# Design review: a nanobody against a bacterial PH domain-containing protein

The starting design is a 126-residue nanobody (VHH) that modelling cannot place with confidence on its target, a bacterial PH domain-containing protein. All structures and binding outcomes here come from computation rather than experiment.

Target sequence, possibly a single domain of the protein: MHITKVRARDVRRDKHADRVSGVLLLETESGQISLNVTAPAKEASDDALWLDALRQLRRLPEFRRDVTRITLAASALDGMCAEA

Starting nanobody: QVQLVESGGGSVQAGGSLRLSCAASGNTSRILAMGWFRQAPGKEREGVAALLTEYDVTYYADSVKGRFTVSLDNAKNTVYLQMNSLKPEDTALYYCAAGTKLRASKLLSRSGYDYWGQGTQVTVSA

Computed backbone of the complex, before any changes:
């Protein structure tokens, strides 16, 4: 799997504090993948949300069989969060 | 503290291959990312390849994708850069870097890394 761009949508903070959630849209060579992500709000939100997405992707059977590896374009994560 | 030692540099003709090694020592359990950078004379240091140590996710500069492969041997705390189909423009001083804070958007940027090696020279002749 080669990821060319990652975009975050609907990034929201939990009203009870400490958690951020959102949807990551992963643009790949074969299409777009959408993942619901969550992370502790105290961590850097961009990195924490991306780590949650990686954790989910690593659980897929395709990656457990070593038939697909995850690679990213150099700029794939640039401007990922809704700062824009 | 983390110390990084690069090896495997040298001279090779265009089209050739080299494999760089970077051995990490010290408090290596805190390393979350490792990367390879290069600096040609008169240019800024640029990111070449990187990986996240826990997830085995790799990042490549567009100029080396398909030719270079970064990999990690966890048992030896050693990261490798396999360089194939080398070109004269690949000539540079190659540095190993290690990061203890995850900066996902900075893995091919110098600011994503806290520890640096001394560098190993790679020279590719036409």
């Amino acid at each position: 799997m080669h990821i060319t761009k990652v975009r975050a949508r609907d990034v929201r903070r939990d009203k009870h504090a400490d958690r951020v959630s959102g949807v990551l849209l992963l643009e790949t060579e074969s299409g777009q993948i959408s993942l619901n992500v969550t992370a502790p709000a105290k961590e850097a939100s961009d990195d924490a949300l991306w780590l949650d997405a990686l954790r989910q992707l690593r659980r897929l059977p395709e990656f457990r069989r070593d038939v697909t590896r995850i690679t990213l374009a150099a700029s794939a994560l640039d401007g990922m969060c809704a700062e824009a | 503290q983390v110390q990084l030692v690069e090896s495997g540099g040298g001279s090779v003709q265009a089209g050739g291959s080299l494999r760089l090694s970077c051995a990490a020592s010290g408090n290596t359990s805190r390393i979350l990312a490792m990367g390879w950078f290069r600096q040609a004379p008169g240019k800024e240091r640029e990111g070449v390849a990187a990986l996240l140590t826990e997830y085995d996710v790799t990042y490549y500069a567009d100029s080396v994708k398909g030719r270079f492969t970064v990999s990690l041997d966890n048992a030896k705390n050693t990261v490798y850069l396999q360089m194939n189909s080398l070109k004269p423009e690949d000539t540079a001083l190659y540095y190993c870097a290690a990061g203890t804070k995850l900066r996902a958007s900075k893995l091919l940027s110098r600011s994503g890394y806290d520890y640096w090696g001394q560098g190993t020279q790679v020279t590719v002749s036409a």

Residues are numbered sequentially along each chain, not by an antibody scheme. Every substitution is in the binder, and each mutant is built from and compared with the current lead, which is initially the starting design.

## Val57 to Leu

Changing Val57 to Leu in CDR2 lowers predicted affinity. Leucine is also hydrophobic, but it is longer and branches farther from the backbone. Neither design has a dependable pose, so contacts cannot explain the loss.

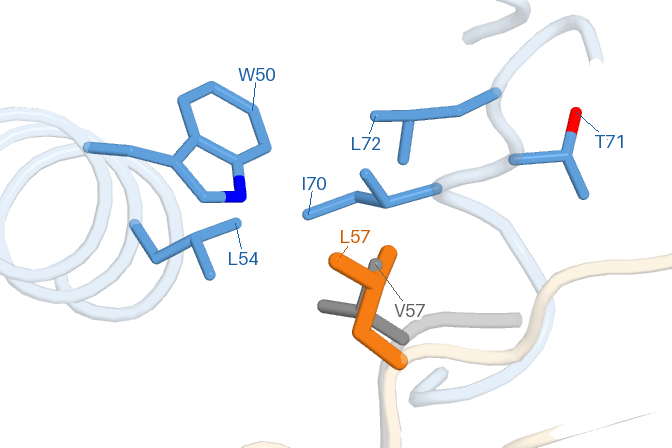
Val57 to Leu, with the old side chain in gray, the new one in orange, and target Trp50, Leu54, Ile70, Thr71 and Leu72 in blue. Throughout, dashed lines are the polar contacts of just the one model drawn; the description keeps to bonds found in a majority of the models.

## Tyr55 to Ser

Tyr55 to Ser, also in CDR2, is expected to hurt. Serine keeps a hydroxyl but gives up the aromatic ring. Lost packing surface is a possible cause, though the binder's placement remains uncertain.

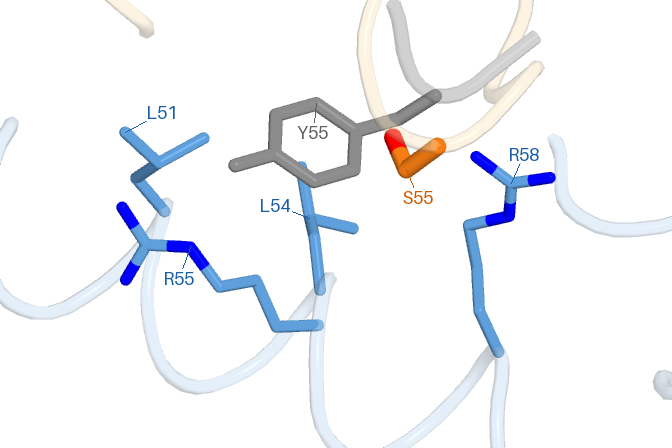
Tyr55 to Ser, with target Leu51, Leu54, Arg55 and Arg58.

## Tyr55 to Ile

With Tyr55 to Ile, the modelled interaction gets weaker. There is no reliable pose to inspect, but the result suggests that hydrophobic character alone does not replace a flat ring.

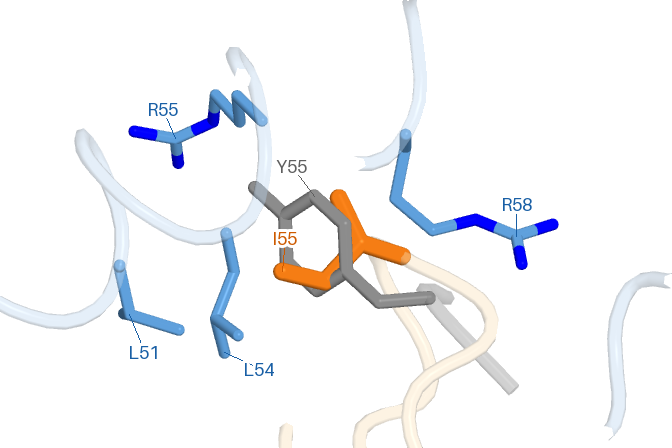
Tyr55 to Ile, shown with target Leu51, Leu54, Arg55 and Arg58.

## Tyr55 to Asn

Predicted affinity is lower for Tyr55 to Asn. The amide can donate and accept hydrogen bonds but offers little nonpolar surface. The complex is still too uncertain to reveal which property matters.

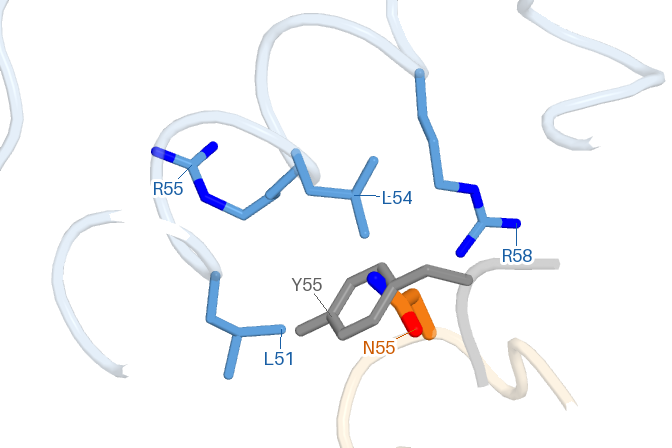
Tyr55 to Asn and the target's Leu51, Leu54, Arg55 and Arg58.

## Tyr59 to Gly

The modelled interface deteriorates with Tyr59 to Gly in CDR2. Glycine removes the side chain and makes the backbone more flexible. Without a settled pose, either effect could be responsible.

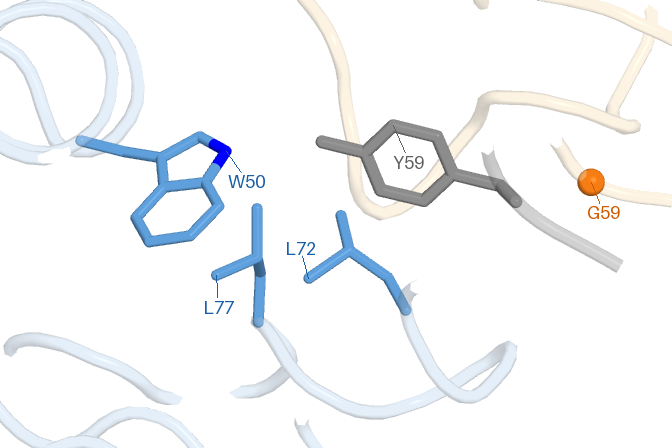
Tyr59 to Gly, with target Trp50, Leu72 and Leu77.

## Tyr59 to Arg

Tyr59 to Arg weakens the modelled interaction. A flexible, positively charged side chain replaces a neutral ring, and no trustworthy contacts are available to explain the difference.

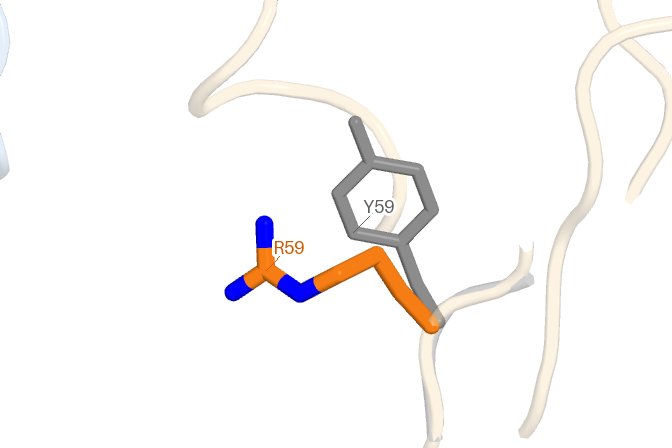
Tyr59 to Arg, with the old binder laid onto the new pose and no target residue near enough to draw.

## Tyr55 to Trp and Leu102 to Ile

Together, Tyr55 to Trp and the CDR3 substitution Leu102 to Ile are expected to hurt. One enlarges an aromatic side chain, and the other moves a branch point toward the backbone. The pose stays unresolved, and the loss cannot be assigned to either substitution.

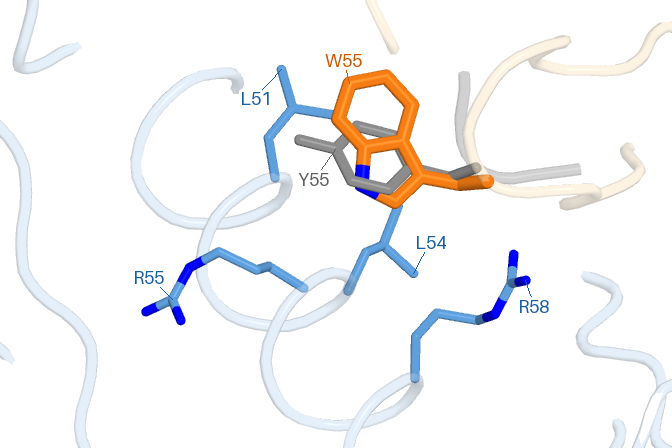
Tyr55 to Trp, with target Leu51, Leu54, Arg55 and Arg58.

## Arg103 to Gly

Arg103 to Gly in CDR3 gives lower predicted affinity. It removes a positive charge and may loosen the loop, but neither design is placed well enough to tie this to a contact.

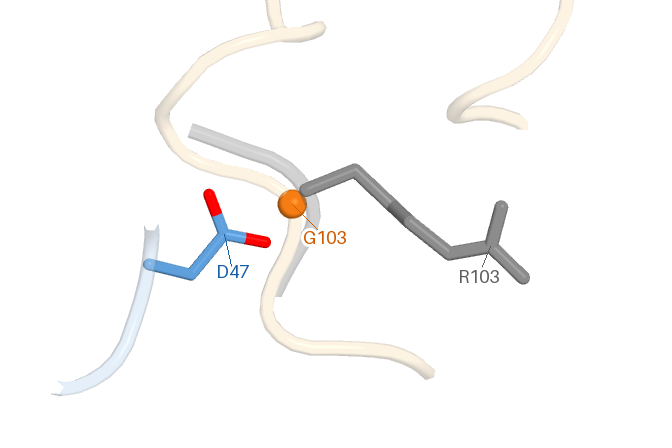
Arg103 to Gly, with target Asp47.

## Arg103 to Ser

The modelled interaction gets weaker with Arg103 to Ser, and the placement is again uncertain. Serine lacks glycine's unusual flexibility, so the loss of arginine's charge or reach is the likelier common cause.

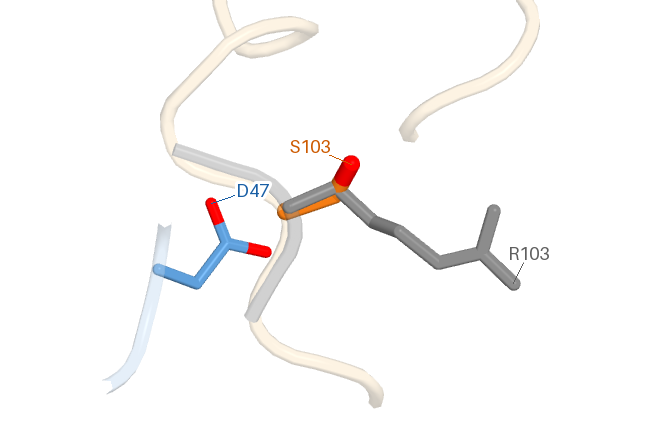
Arg103 to Ser and the target's Asp47.

## Tyr55 to Leu

Tyr55 to Leu lowers predicted affinity. No dependable pose emerges, though the result agrees with the isoleucine mutant in suggesting that an aliphatic chain is a poor replacement for this ring. The starting design remains the current lead.

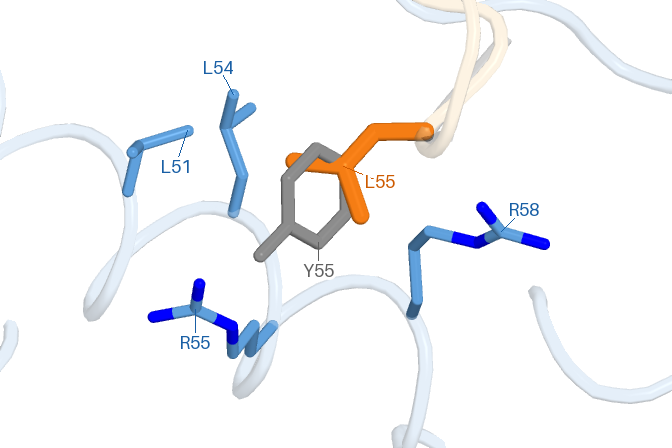
Tyr55 to Leu, shown with target Leu51, Leu54, Arg55 and Arg58.

## Tyr55 to Phe and Ser105 to Thr

With Tyr55 to Phe and Ser105 to Thr, the modelled interface improves, and the binder now takes a well-defined position. Binder Phe55 rests against Leu51, Leu54 and Arg55 on a target helix. In CDR3, Thr105 nestles among target Asp46, Asp47, Trp50 and Leu77, with side-chain and backbone hydrogen bonding to Asp47.

A ring without a hydroxyl plausibly suits the leucine patch, while threonine adds a methyl group for packing and keeps a hydroxyl for the aspartate. Neither substitution is tested alone, so the gain belongs to the pair. Both are carried forward in the current lead.

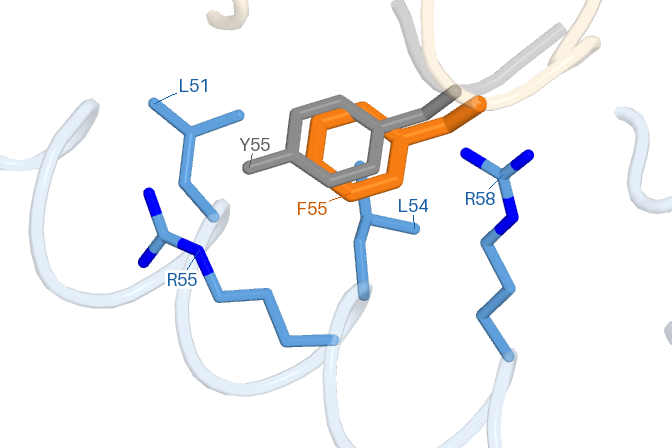
Tyr55 to Phe, with target Leu51, Leu54, Arg55 and Arg58.

## Thr58 to Ala

Predicted affinity is much higher with Thr58 to Ala in CDR2. Before and after, this residue forms backbone-to-backbone hydrogen bonds with Ile70 and Leu72 on a target strand.

The differences lie elsewhere. Binder Glu54 and Val70 gain backbone hydrogen bonds to target Arg65 and Arg69 respectively, and binder Tyr60 settles against target Thr71. Binder Asp56 loses its salt bridge to target Arg69. The smaller side chain may let the paired strands and their surroundings fit more closely. This mutant becomes the current lead.

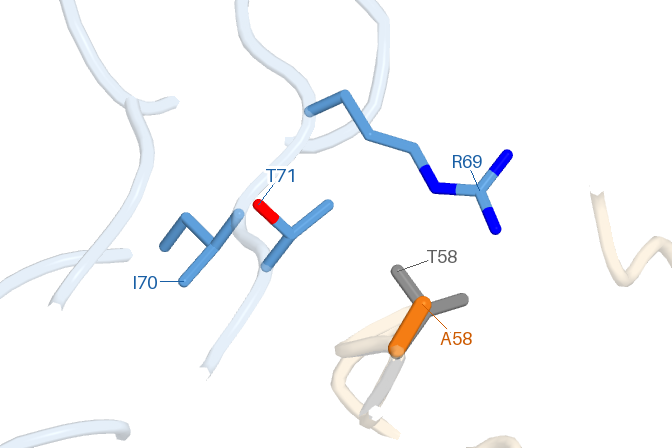
Thr58 to Ala, with target Arg69, Ile70 and Thr71.

## Tyr59 to Phe

Tyr59 to Phe is expected to hurt. The ring still lies against target Leu72 and Leu77, but the hydrogen bond to target Trp50 goes with the hydroxyl. Neighbouring binder Tyr60 loses its packing against target Thr71 and its backbone pairing with target Leu72 and Ala74.

A new hydrogen bond from binder Lys65 to target His2 and a contact between binder Ala104 and target Asp47 do not make up for this. The hydroxyl may help hold this stretch against the target strand, and Tyr59 stays.

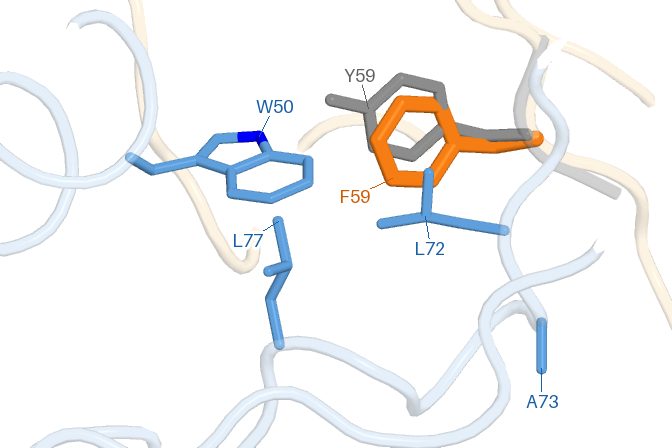
Tyr59 to Phe and the target's Trp50, Leu72, Ala73 and Leu77.

## Asp56 to Gln

The modelled interface deteriorates sharply with Asp56 to Gln in CDR2. Aspartate makes a backbone hydrogen bond to target Arg58 and leans on target Arg65, whereas glutamine holds no lasting contact. Backbone hydrogen bonds from binder Glu54, Phe55 and Val70 to target Arg65, Arg58 and Arg69, respectively, also disappear.

A short, negatively charged side chain probably helps organize this arginine-rich patch in a way that a longer, neutral amide cannot. The current lead keeps Asp56.

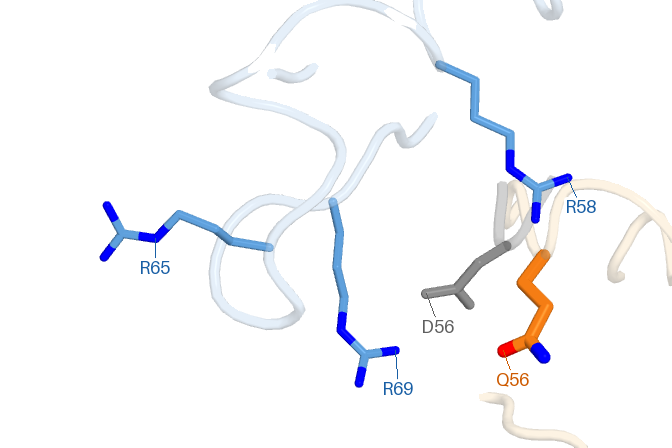
Asp56 to Gln, with target Arg58, Arg65 and Arg69.

## Val57 to Arg

Val57 to Arg makes the modelled interaction far weaker. In the current lead, valine sits against target Leu54 and Ile70, while the mutant can no longer be placed reliably. Arginine probably brings too much bulk and an unwelcome charge to a hydrophobic site near target Arg58. A snug site would also fit the earlier loss with leucine. Valine is retained.

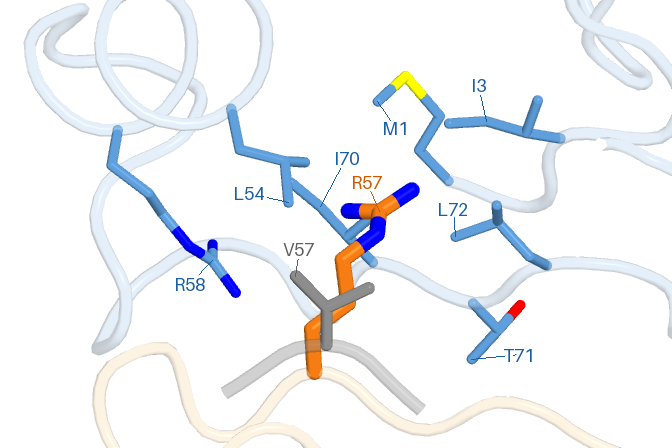
Val57 to Arg laid onto the earlier design's pose, with target residues including Leu54, Arg58, Ile70 and Leu72.

## Phe55 to Ile

Predicted affinity is much lower with Phe55 to Ile. Isoleucine keeps the contact with target Leu54 and the backbone hydrogen bond to target Arg58, but its packing shifts from target Leu51 and Arg55 to Arg58. Binder Glu54 gains a salt bridge to target Arg55, yet binder Glu54, Asp56 and Val70 all lose backbone hydrogen bonds to the target's arginines.

The flat ring seems to cover the helix and position the loop better than a shorter, branched side chain, so Phe55 stays.

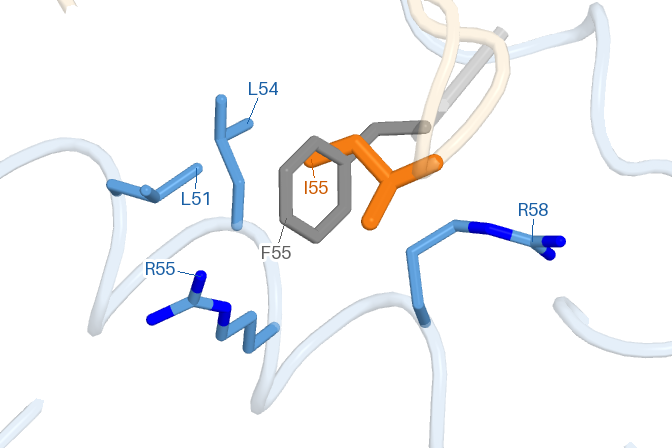
Phe55 to Ile, shown with target Leu51, Leu54, Arg55 and Arg58.

## Arg103 to Asp

Arg103 to Asp is expected to hurt badly. Arginine only grazes target Asp47, yet the mutant loses its defined pose, so direct contact explains little. Repulsion from target Asp46 and Asp47 is a reasonable inference, and the glycine and serine mutants are also consistent with a preference for positive charge here. The current lead is unchanged.

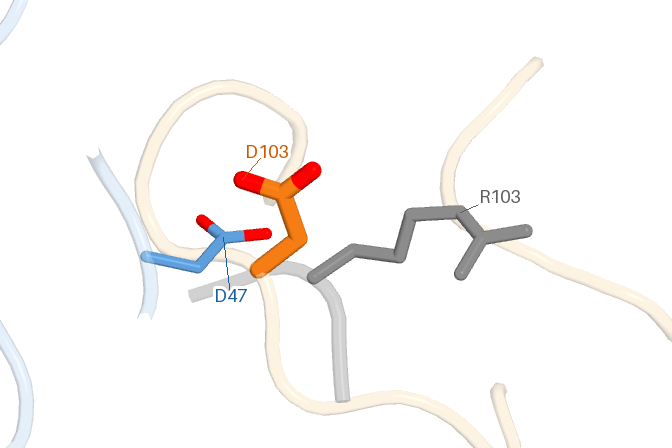
Arg103 to Asp laid onto the earlier design's pose, with target Asp47.

## Thr53 to Leu

The modelled interaction gets stronger with Thr53 to Leu in CDR2. Both residues make only marginal contact with target Arg65, and binder Tyr59 loses its packing against target Leu77. These contacts do not explain the gain, although leucine might support the loop's shape from within the binder. Leu53 joins the current lead.

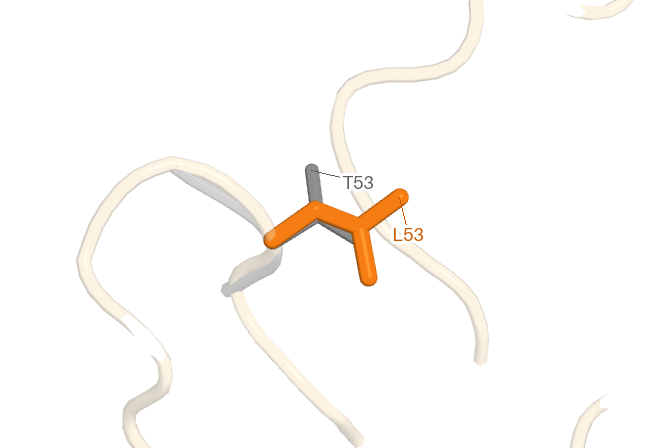
Thr53 to Leu, with no target residue close enough to draw.

## Tyr59 to His

Tyr59 to His lowers predicted affinity. Histidine gains packing against target Leu72 and Leu77 but lacks tyrosine's hydrogen bond to target Trp50, and binder Tyr60 loses its packing against target Thr71. The phenylalanine mutant shares both losses, which suggests that the position needs the reach of tyrosine's hydroxyl. The substitution is not kept.

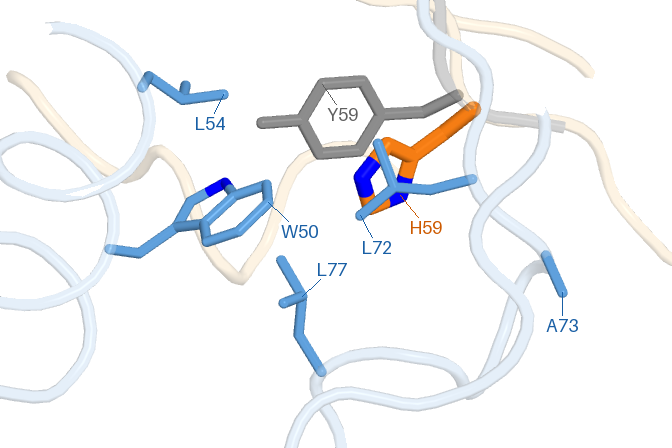
Tyr59 to His, with target Trp50, Leu54, Leu72, Ala73 and Leu77.

## The final design

The best design overall carries Thr53 to Leu, Tyr55 to Phe, Thr58 to Ala and Ser105 to Thr. Its predicted affinity is far higher than that of the starting design, and its interface is modelled with confidence.

Final sequence: QVQLVESGGGSVQAGGSLRLSCAASGNTSRILAMGWFRQAPGKEREGVAALLLEFDVAYYADSVKGRFTVSLDNAKNTVYLQMNSLKPEDTALYYCAAGTKLRATKLLSRSGYDYWGQGTQVTVSA

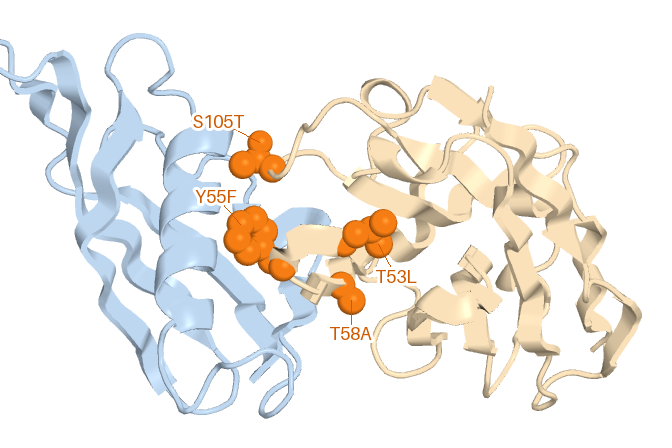
The whole final complex, with the target in pale blue, the binder in pale orange and the side chains that differ from the start as orange spheres.

## What this target wants from a binder

The predictions favor a binder that pairs its backbone with the target from Ile70 to Ala74, here through binder Ala58 and framework Tyr60. Alanine is strongly preferred to threonine at binder position 58. On either side, the models favor a compact hydrophobic residue at 57, against target Leu54 and Ile70, and tyrosine at 59 to hydrogen bond with target Trp50.

At binder position 55, they favor a single aromatic ring over target Leu51, Leu54 and Arg55. Aspartate is preferred at 56, beside target Arg58 and Arg65, and leucine at 53 is expected to help for reasons the contacts leave open. In CDR3, the preferences are for a positive residue at 103 and for threonine at 105 by target Asp47, although the threonine's benefit is seen only together with binder Phe55.

Other modelled contacts extend the interface but are not tested individually. Binder Leu102 and Ala104 cover target Leu51, and binder Leu108 meets target Ala74. In the framework, Asp62 hydrogen bonds to target Ser75, while Lys65 lies against target His2 and forms a salt bridge with target Glu29.

The predictions argue against non-aromatic residues at binder position 55, a neutral amide at 56, extra length or charge at 57, replacing the tyrosine at 59, and removing or, above all, reversing the charge at 103.